Redesigning a minibinder against a DUF2383 domain-containing protein

The binder covers a mostly helical surface of its target, a DUF2383 domain-containing protein. This surface is rich in isoleucines, with serines set among them and charged side chains nearby. Every structure described here is computed, and every statement about binding is a prediction drawn from a modeled interface, not a measurement.

Target sequence: MNTEMTISILNSFIIINDARIERYKTASTDAEESFLKKTFINFQKTSQACKSQLTAEIIKLGGTPVIEKNHESFLDMIWLKISKILISKDSQDIIYSCNRNDNIIIQTYYEAIYNNPEYLTNKQKAMLNDQYYLINEDRAMMKSLKKQSTTY

Starting design, a minibinder of 92 residues: HKFSRLSFFELILIFAKALDAVKKGDDGSPSGSEAVKEFLEVVEEAVDESDNPEVTELFEELKEFFESSKDPKEKREILNQLFILLAALFFF

Each step edits the running best, which is replaced only when a variant is predicted to bind better.

Step 1. F15K leaves the design a stronger predicted binder. Phe15, on binder helix 1, only grazes target Ser12, whereas lysine hydrogen-bonds to Ser12 and to the side chain and backbone of target Ser8. A polar group probably suits these serines better than a phenyl ring does. The edit is carried forward.

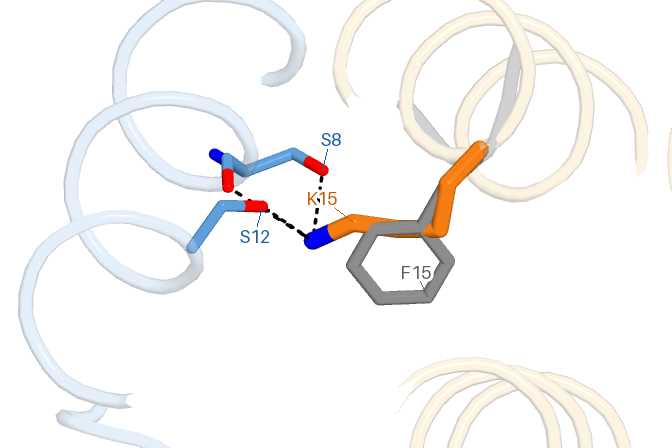
F15K beside target Ser8 and Ser12, with the old side chain gray, the new one orange and target residues blue. In every panel, a dashed line is a polar contact in that particular model; some don't hold up in repeat predictions, and the text doesn't count them.

Step 2. Relative to the running best, F92Q does little to the predicted association. The binder's terminal Phe92 rests against target Glu22, Arg23, Trp79, Ser83 and Leu86. Glutamine instead meets target Lys89 and makes backbone hydrogen bonds with Arg23 and Ser97, which may offset the lost packing. The edit is not kept.

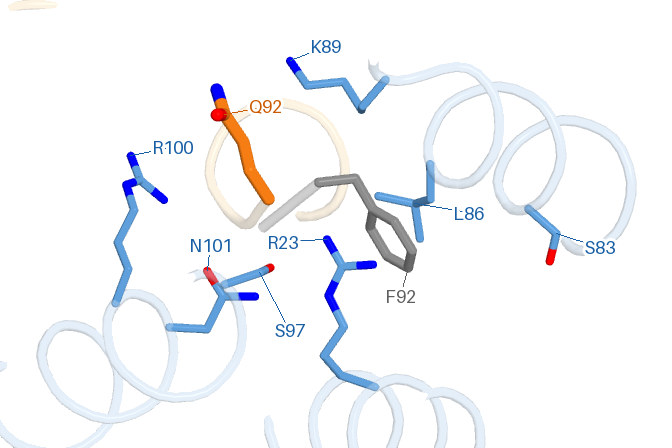
F92Q with target Arg23, Leu86, Lys89 and Ser97.

Step 3. With I12N, the binder's modeled hold is far looser. Binder Ile12 lies against target Ile9 and Ser12, and asparagine retains only the serine contact. Binder Lys15 also loses its hydrogen bond to that serine. The likely cost is a polar amide placed where the target offers hydrocarbon. Isoleucine stays.

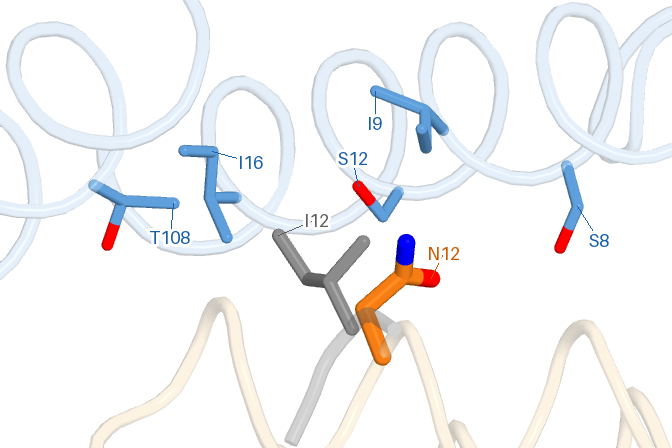
I12N with target Ile9 and Ser12.

Step 4. K15P+A16G+N80E makes a much weaker predicted binder and is rejected. The binder shifts, Pro15 loses the serine hydrogen bonds, and Gly16 gives up alanine's contact with target Met5. Binder position 80 still meets target Val66. Proline and glycine both tend to destabilize helices, so helix 1 may suffer, although the individual effects cannot be separated.

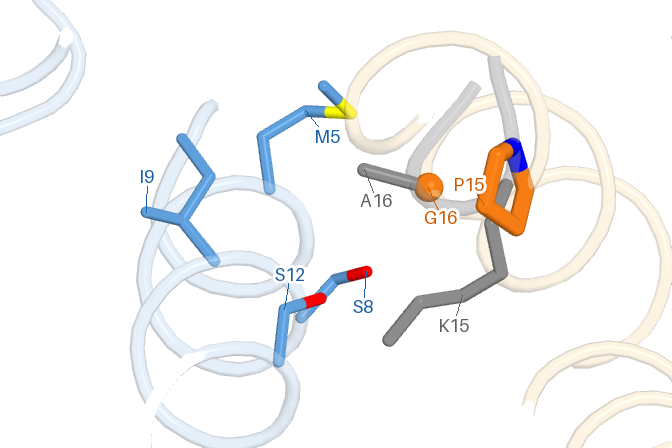
K15P and A16G with target Met5, Ser8 and Ser12.

Step 5. L58R+I84L+F91Y weakens the predicted association and is discarded. The binder moves, and its Arg58 loses leucine's contact with target Ile78. On binder helix 4, Leu84 keeps target Ile15 but releases Leu75, Ile78 and Trp79, while binder Tyr91 no longer packs among target Ile16, Asn101, Ile104 and Ile105. Binder Phe92 partly fills in. Lost hydrophobic packing at any of the edited sites could be responsible.

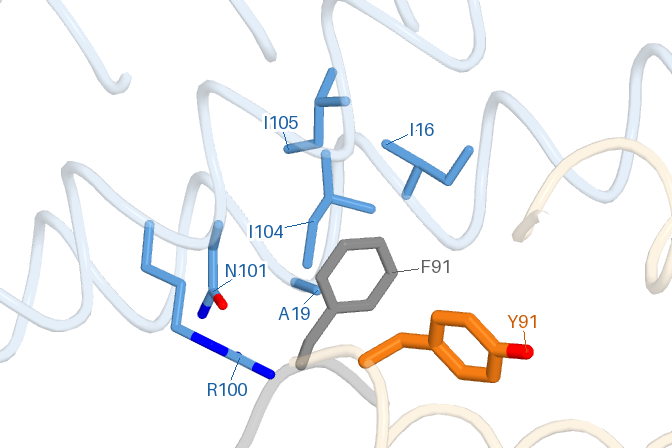
F91Y with target Ile16, Arg100, Ile104 and Ile105.

Step 6. With F8Y, the computed hold is looser. The ring, on binder helix 1, keeps target Ile16 and adds Ile104 and Thr108, but elsewhere binder Phe83 leaves target Ser12 and binder Phe91 loses its backbone hydrogen bond to target Asn101. Burying a hydroxyl among isoleucines may cost more than the added contact repays. Phenylalanine stays.

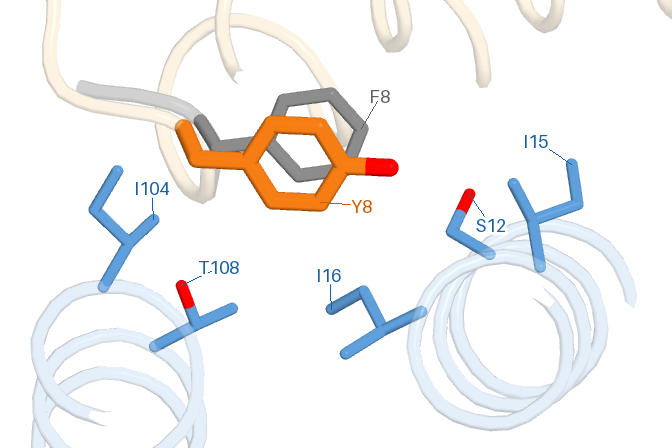
F8Y with target Ile16, Ile104 and Thr108.

Step 7. I12Y leaves a far weaker predicted binder and is dropped. Tyrosine still touches target Ile9 and Ser12 and hydrogen-bonds to the Ser8 backbone, but the binder shifts. Its Lys15 loses that same backbone partner, its Phe9 leaves target Thr108, and its Leu13 leaves target Ile9. Accommodating the hydroxyl seems to unsettle the neighbors.

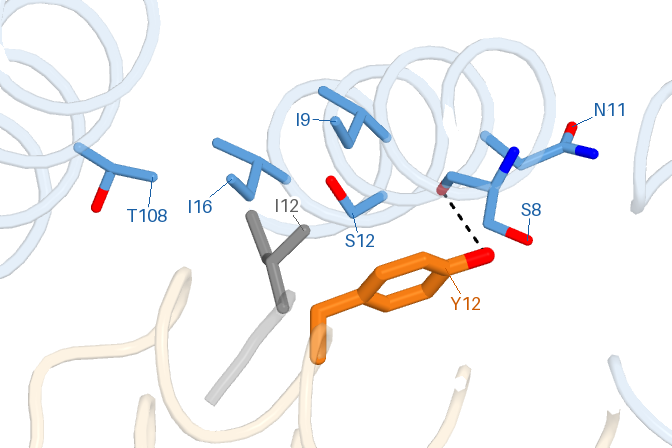
I12Y with target Ser8, Ile9 and Ser12.

Step 8. Relative to the running best, Q81G+F91L+F92L hardly alters the predicted association. The leucines preserve most of the phenylalanines' contacts, including target Ile104, Ile105 and Trp79, suggesting that aliphatic side chains can serve here. Binder Gly81 only brushes target Phe74, where glutamine packed, and binder Glu61 gains a salt bridge to target Lys81. The set is not adopted.

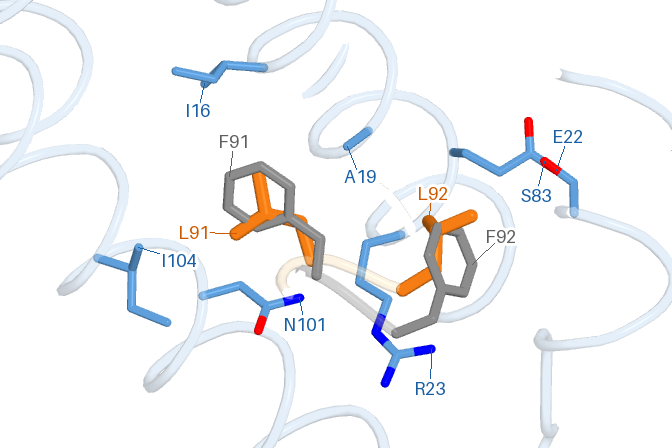
F91L and F92L with target Ala19, Arg23 and Ile104.

Step 9. With K15H+F91L+F92R, the modeled hold is about the same. Binder His15 lacks lysine's hydrogen bonds, and Leu91 retains target Asn101 and Ile104. Binder Arg92 trades aromatic packing for backbone hydrogen bonds with target Arg23 and Ser97, while approaching the like charge of Arg100. The contacts do not readily explain why this costs so little. The running best stands.

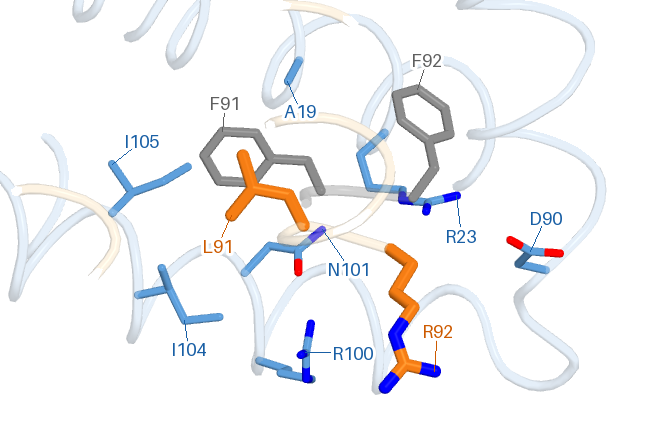
F91L and F92R with target Arg23, Arg100 and Asn101.

Step 10. F9W yields a roughly equal predicted binder and is set aside. On binder helix 1, the larger ring keeps target Glu111 and Ala112 and exchanges Thr108 and Pro117 for Ile9 and Asn116. This patch appears to have room for an indole without rewarding it.

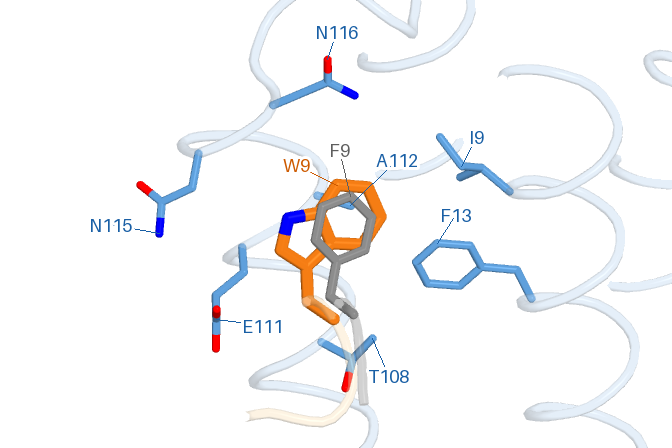
F9W with target Ile9, Glu111, Ala112 and Asn116.

Step 11. L13F+E54W+F90W greatly weakens the computed association and is rejected. Binder position 13 moves from target Ile9 to Met5 and Tyr119. Binder Trp54 gains packing against target Lys81 and Ile85, while binder Trp90 keeps target Ile104 but loses the backbone hydrogen bond to Arg100. Target Trp79 also parts from binder Ala88 and Phe92. The added bulk may spoil the fit, though no single edit can be blamed.

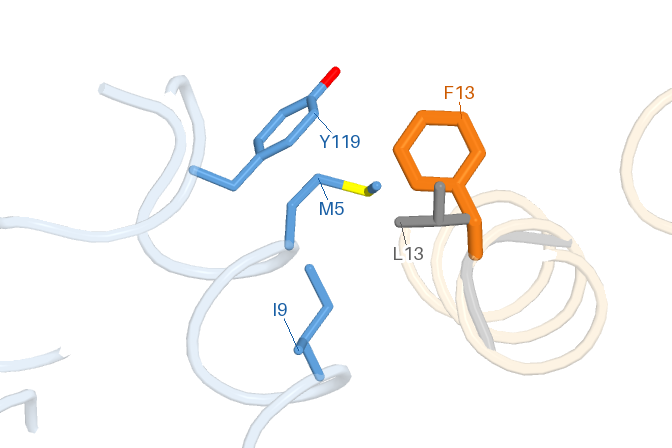
L13F with target Met5, Ile9 and Tyr119.

Step 12. With I12F, the predicted hold is essentially unchanged, so isoleucine stays. Phenylalanine leaves target Ile9, keeps Ser12 and reaches Phe13, Ile16 and Thr108. Since it differs from tyrosine only by a hydroxyl, polarity is a likelier explanation than size for the losses in steps 3 and 7.

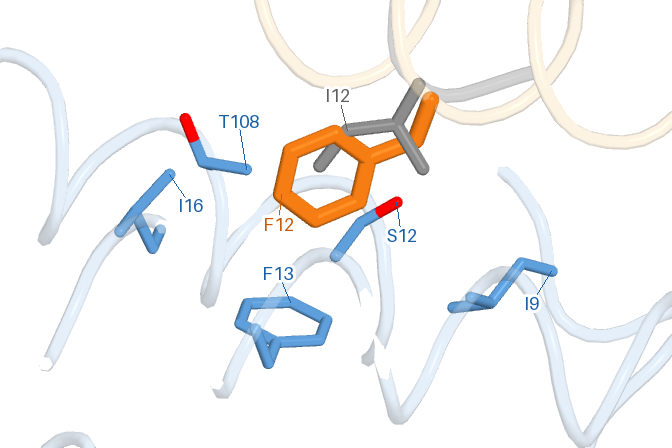
I12F with target Ser12, Phe13, Ile16 and Thr108.

Step 13. S7K+F9K+F91S gives a far weaker predicted binder and is discarded. The variant cannot be placed reliably on the target, so its contacts are unknown. In the running best, binder Ser7 hydrogen-bonds to target Glu111, and the two phenylalanines cover the patches around target Ala112 and Ile104. Removing both rings plausibly strips away hydrophobic anchors.

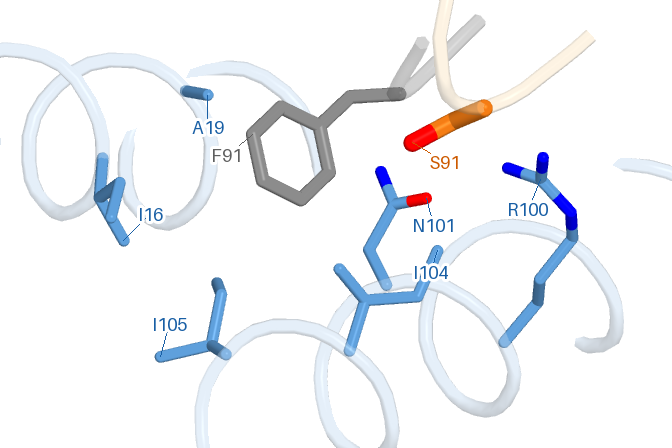
F91S, laid onto the earlier design's pose, with target Ile16, Ile104 and Ile105.

Step 14. Relative to the running best, F9Y scarcely changes the predicted association and is not kept. Tyrosine retains target Thr108, Glu111 and Ala112 and swaps Pro117 for Asn116. These partly polar surroundings may accept a hydroxyl more easily than those of binder positions 8 and 12.

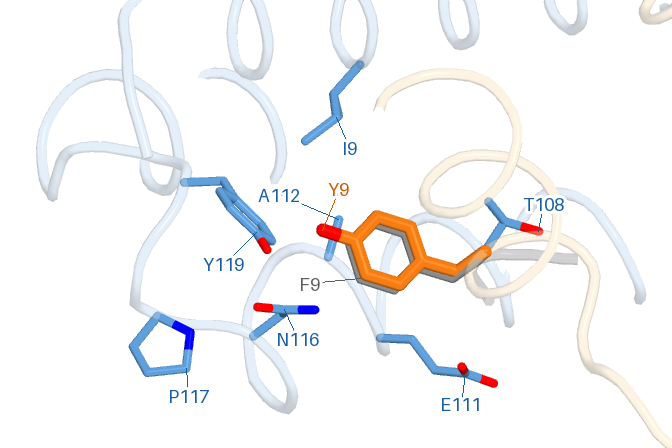
F9Y with target Thr108, Glu111, Ala112 and Asn116.

Step 15. With E54S+V55S+L58Y, the modeled hold is neither clearly tighter nor looser. On binder helix 3, Ser54 settles against target Ile85, Ser55 loses valine's contact with target Ile82, and position 58 moves from target Ile78 to Lys81. This stretch seems tolerant, unless gains and losses cancel. The edits are left behind.

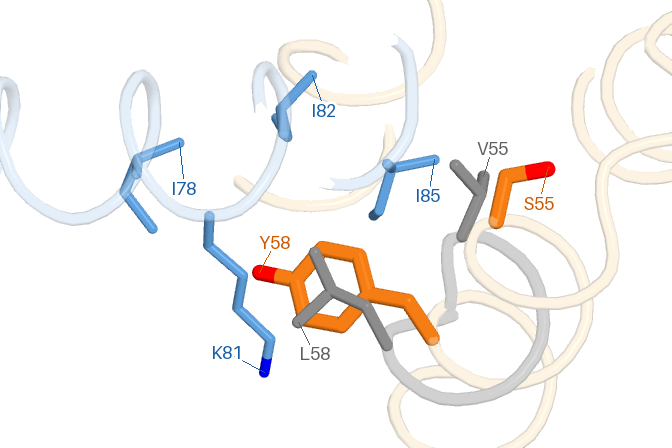
V55S and L58Y with target Ile78, Lys81, Ile82 and Ile85.

Step 16. K17V leaves an about equally good predicted binder and is not adopted. Lysine and valine at this helix 1 position both lean on target Met5, which suggests that the contact depends on side-chain carbons more than on charge.

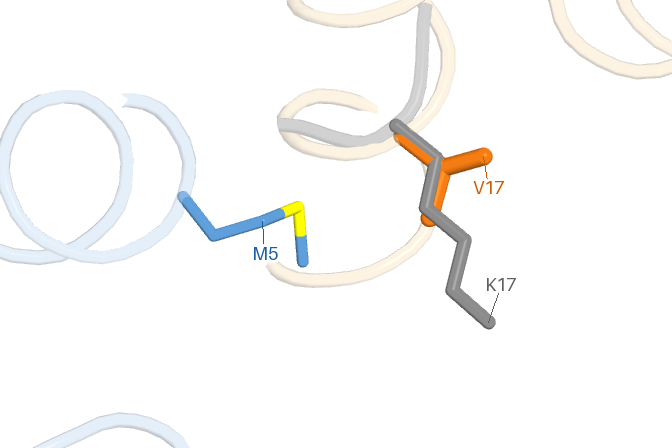
K17V with target Met5.

Step 17. Relative to the running best, L19Q+E77N+Q81G strengthens the predicted association and is carried forward. Binder Gln19 hydrogen-bonds to target Ser8, which leucine only grazed. Binder Asn77 meets target Leu75, whereas glutamate had no stable partner, and binder Gly81 gives up target Phe74. Binder Leu58 gains target Lys81 and Ile82, and binder Glu61 forms a salt bridge with that lysine. These helix 3 contacts also accompany Q81G in step 8 without net benefit, so the other edits may matter, but none is tested alone.

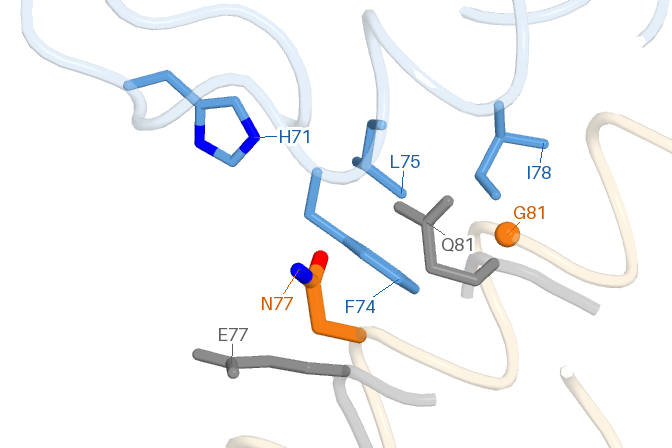
E77N and Q81G with target His71, Phe74, Leu75 and Ile78.

The best design overall carries F15K+L19Q+E77N+Q81G. Its interface is modeled with confidence, and it is predicted to bind far better than the starting design.

Final sequence: HKFSRLSFFELILIKAKAQDAVKKGDDGSPSGSEAVKEFLEVVEEAVDESDNPEVTELFEELKEFFESSKDPKEKRNILNGLFILLAALFFF

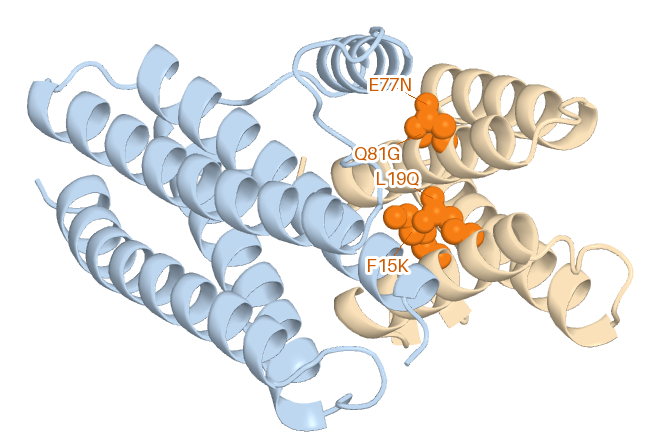
The final complex, with the target pale blue, the binder pale orange and side chains that differ from the start as orange spheres.

For this target, the predictions favor a hydrophobic binding face with polar partners for the target's serines. On binder helix 1, that means phenylalanine at 8, an aromatic ring at 9, and isoleucine or phenylalanine at 12. A polar side chain such as lysine at 15, and possibly glutamine at 19, suits the patch around target Ser8 and Ser12. On binder helix 4, the best models keep Ile84 against target Ile15, Leu75, Ile78 and Trp79, and a nonpolar residue at 91 against target Ile104. Binder positions 17 and 92 are more permissive.

The predictions disfavor polar groups at binder positions 8 and 12, even when they add contacts. Less certainly, because these edits come in groups, they also disfavor proline or glycine within helix 1, several bulky additions at once, and polar replacements that remove the hydrophobic packing at binder positions 9 and 91.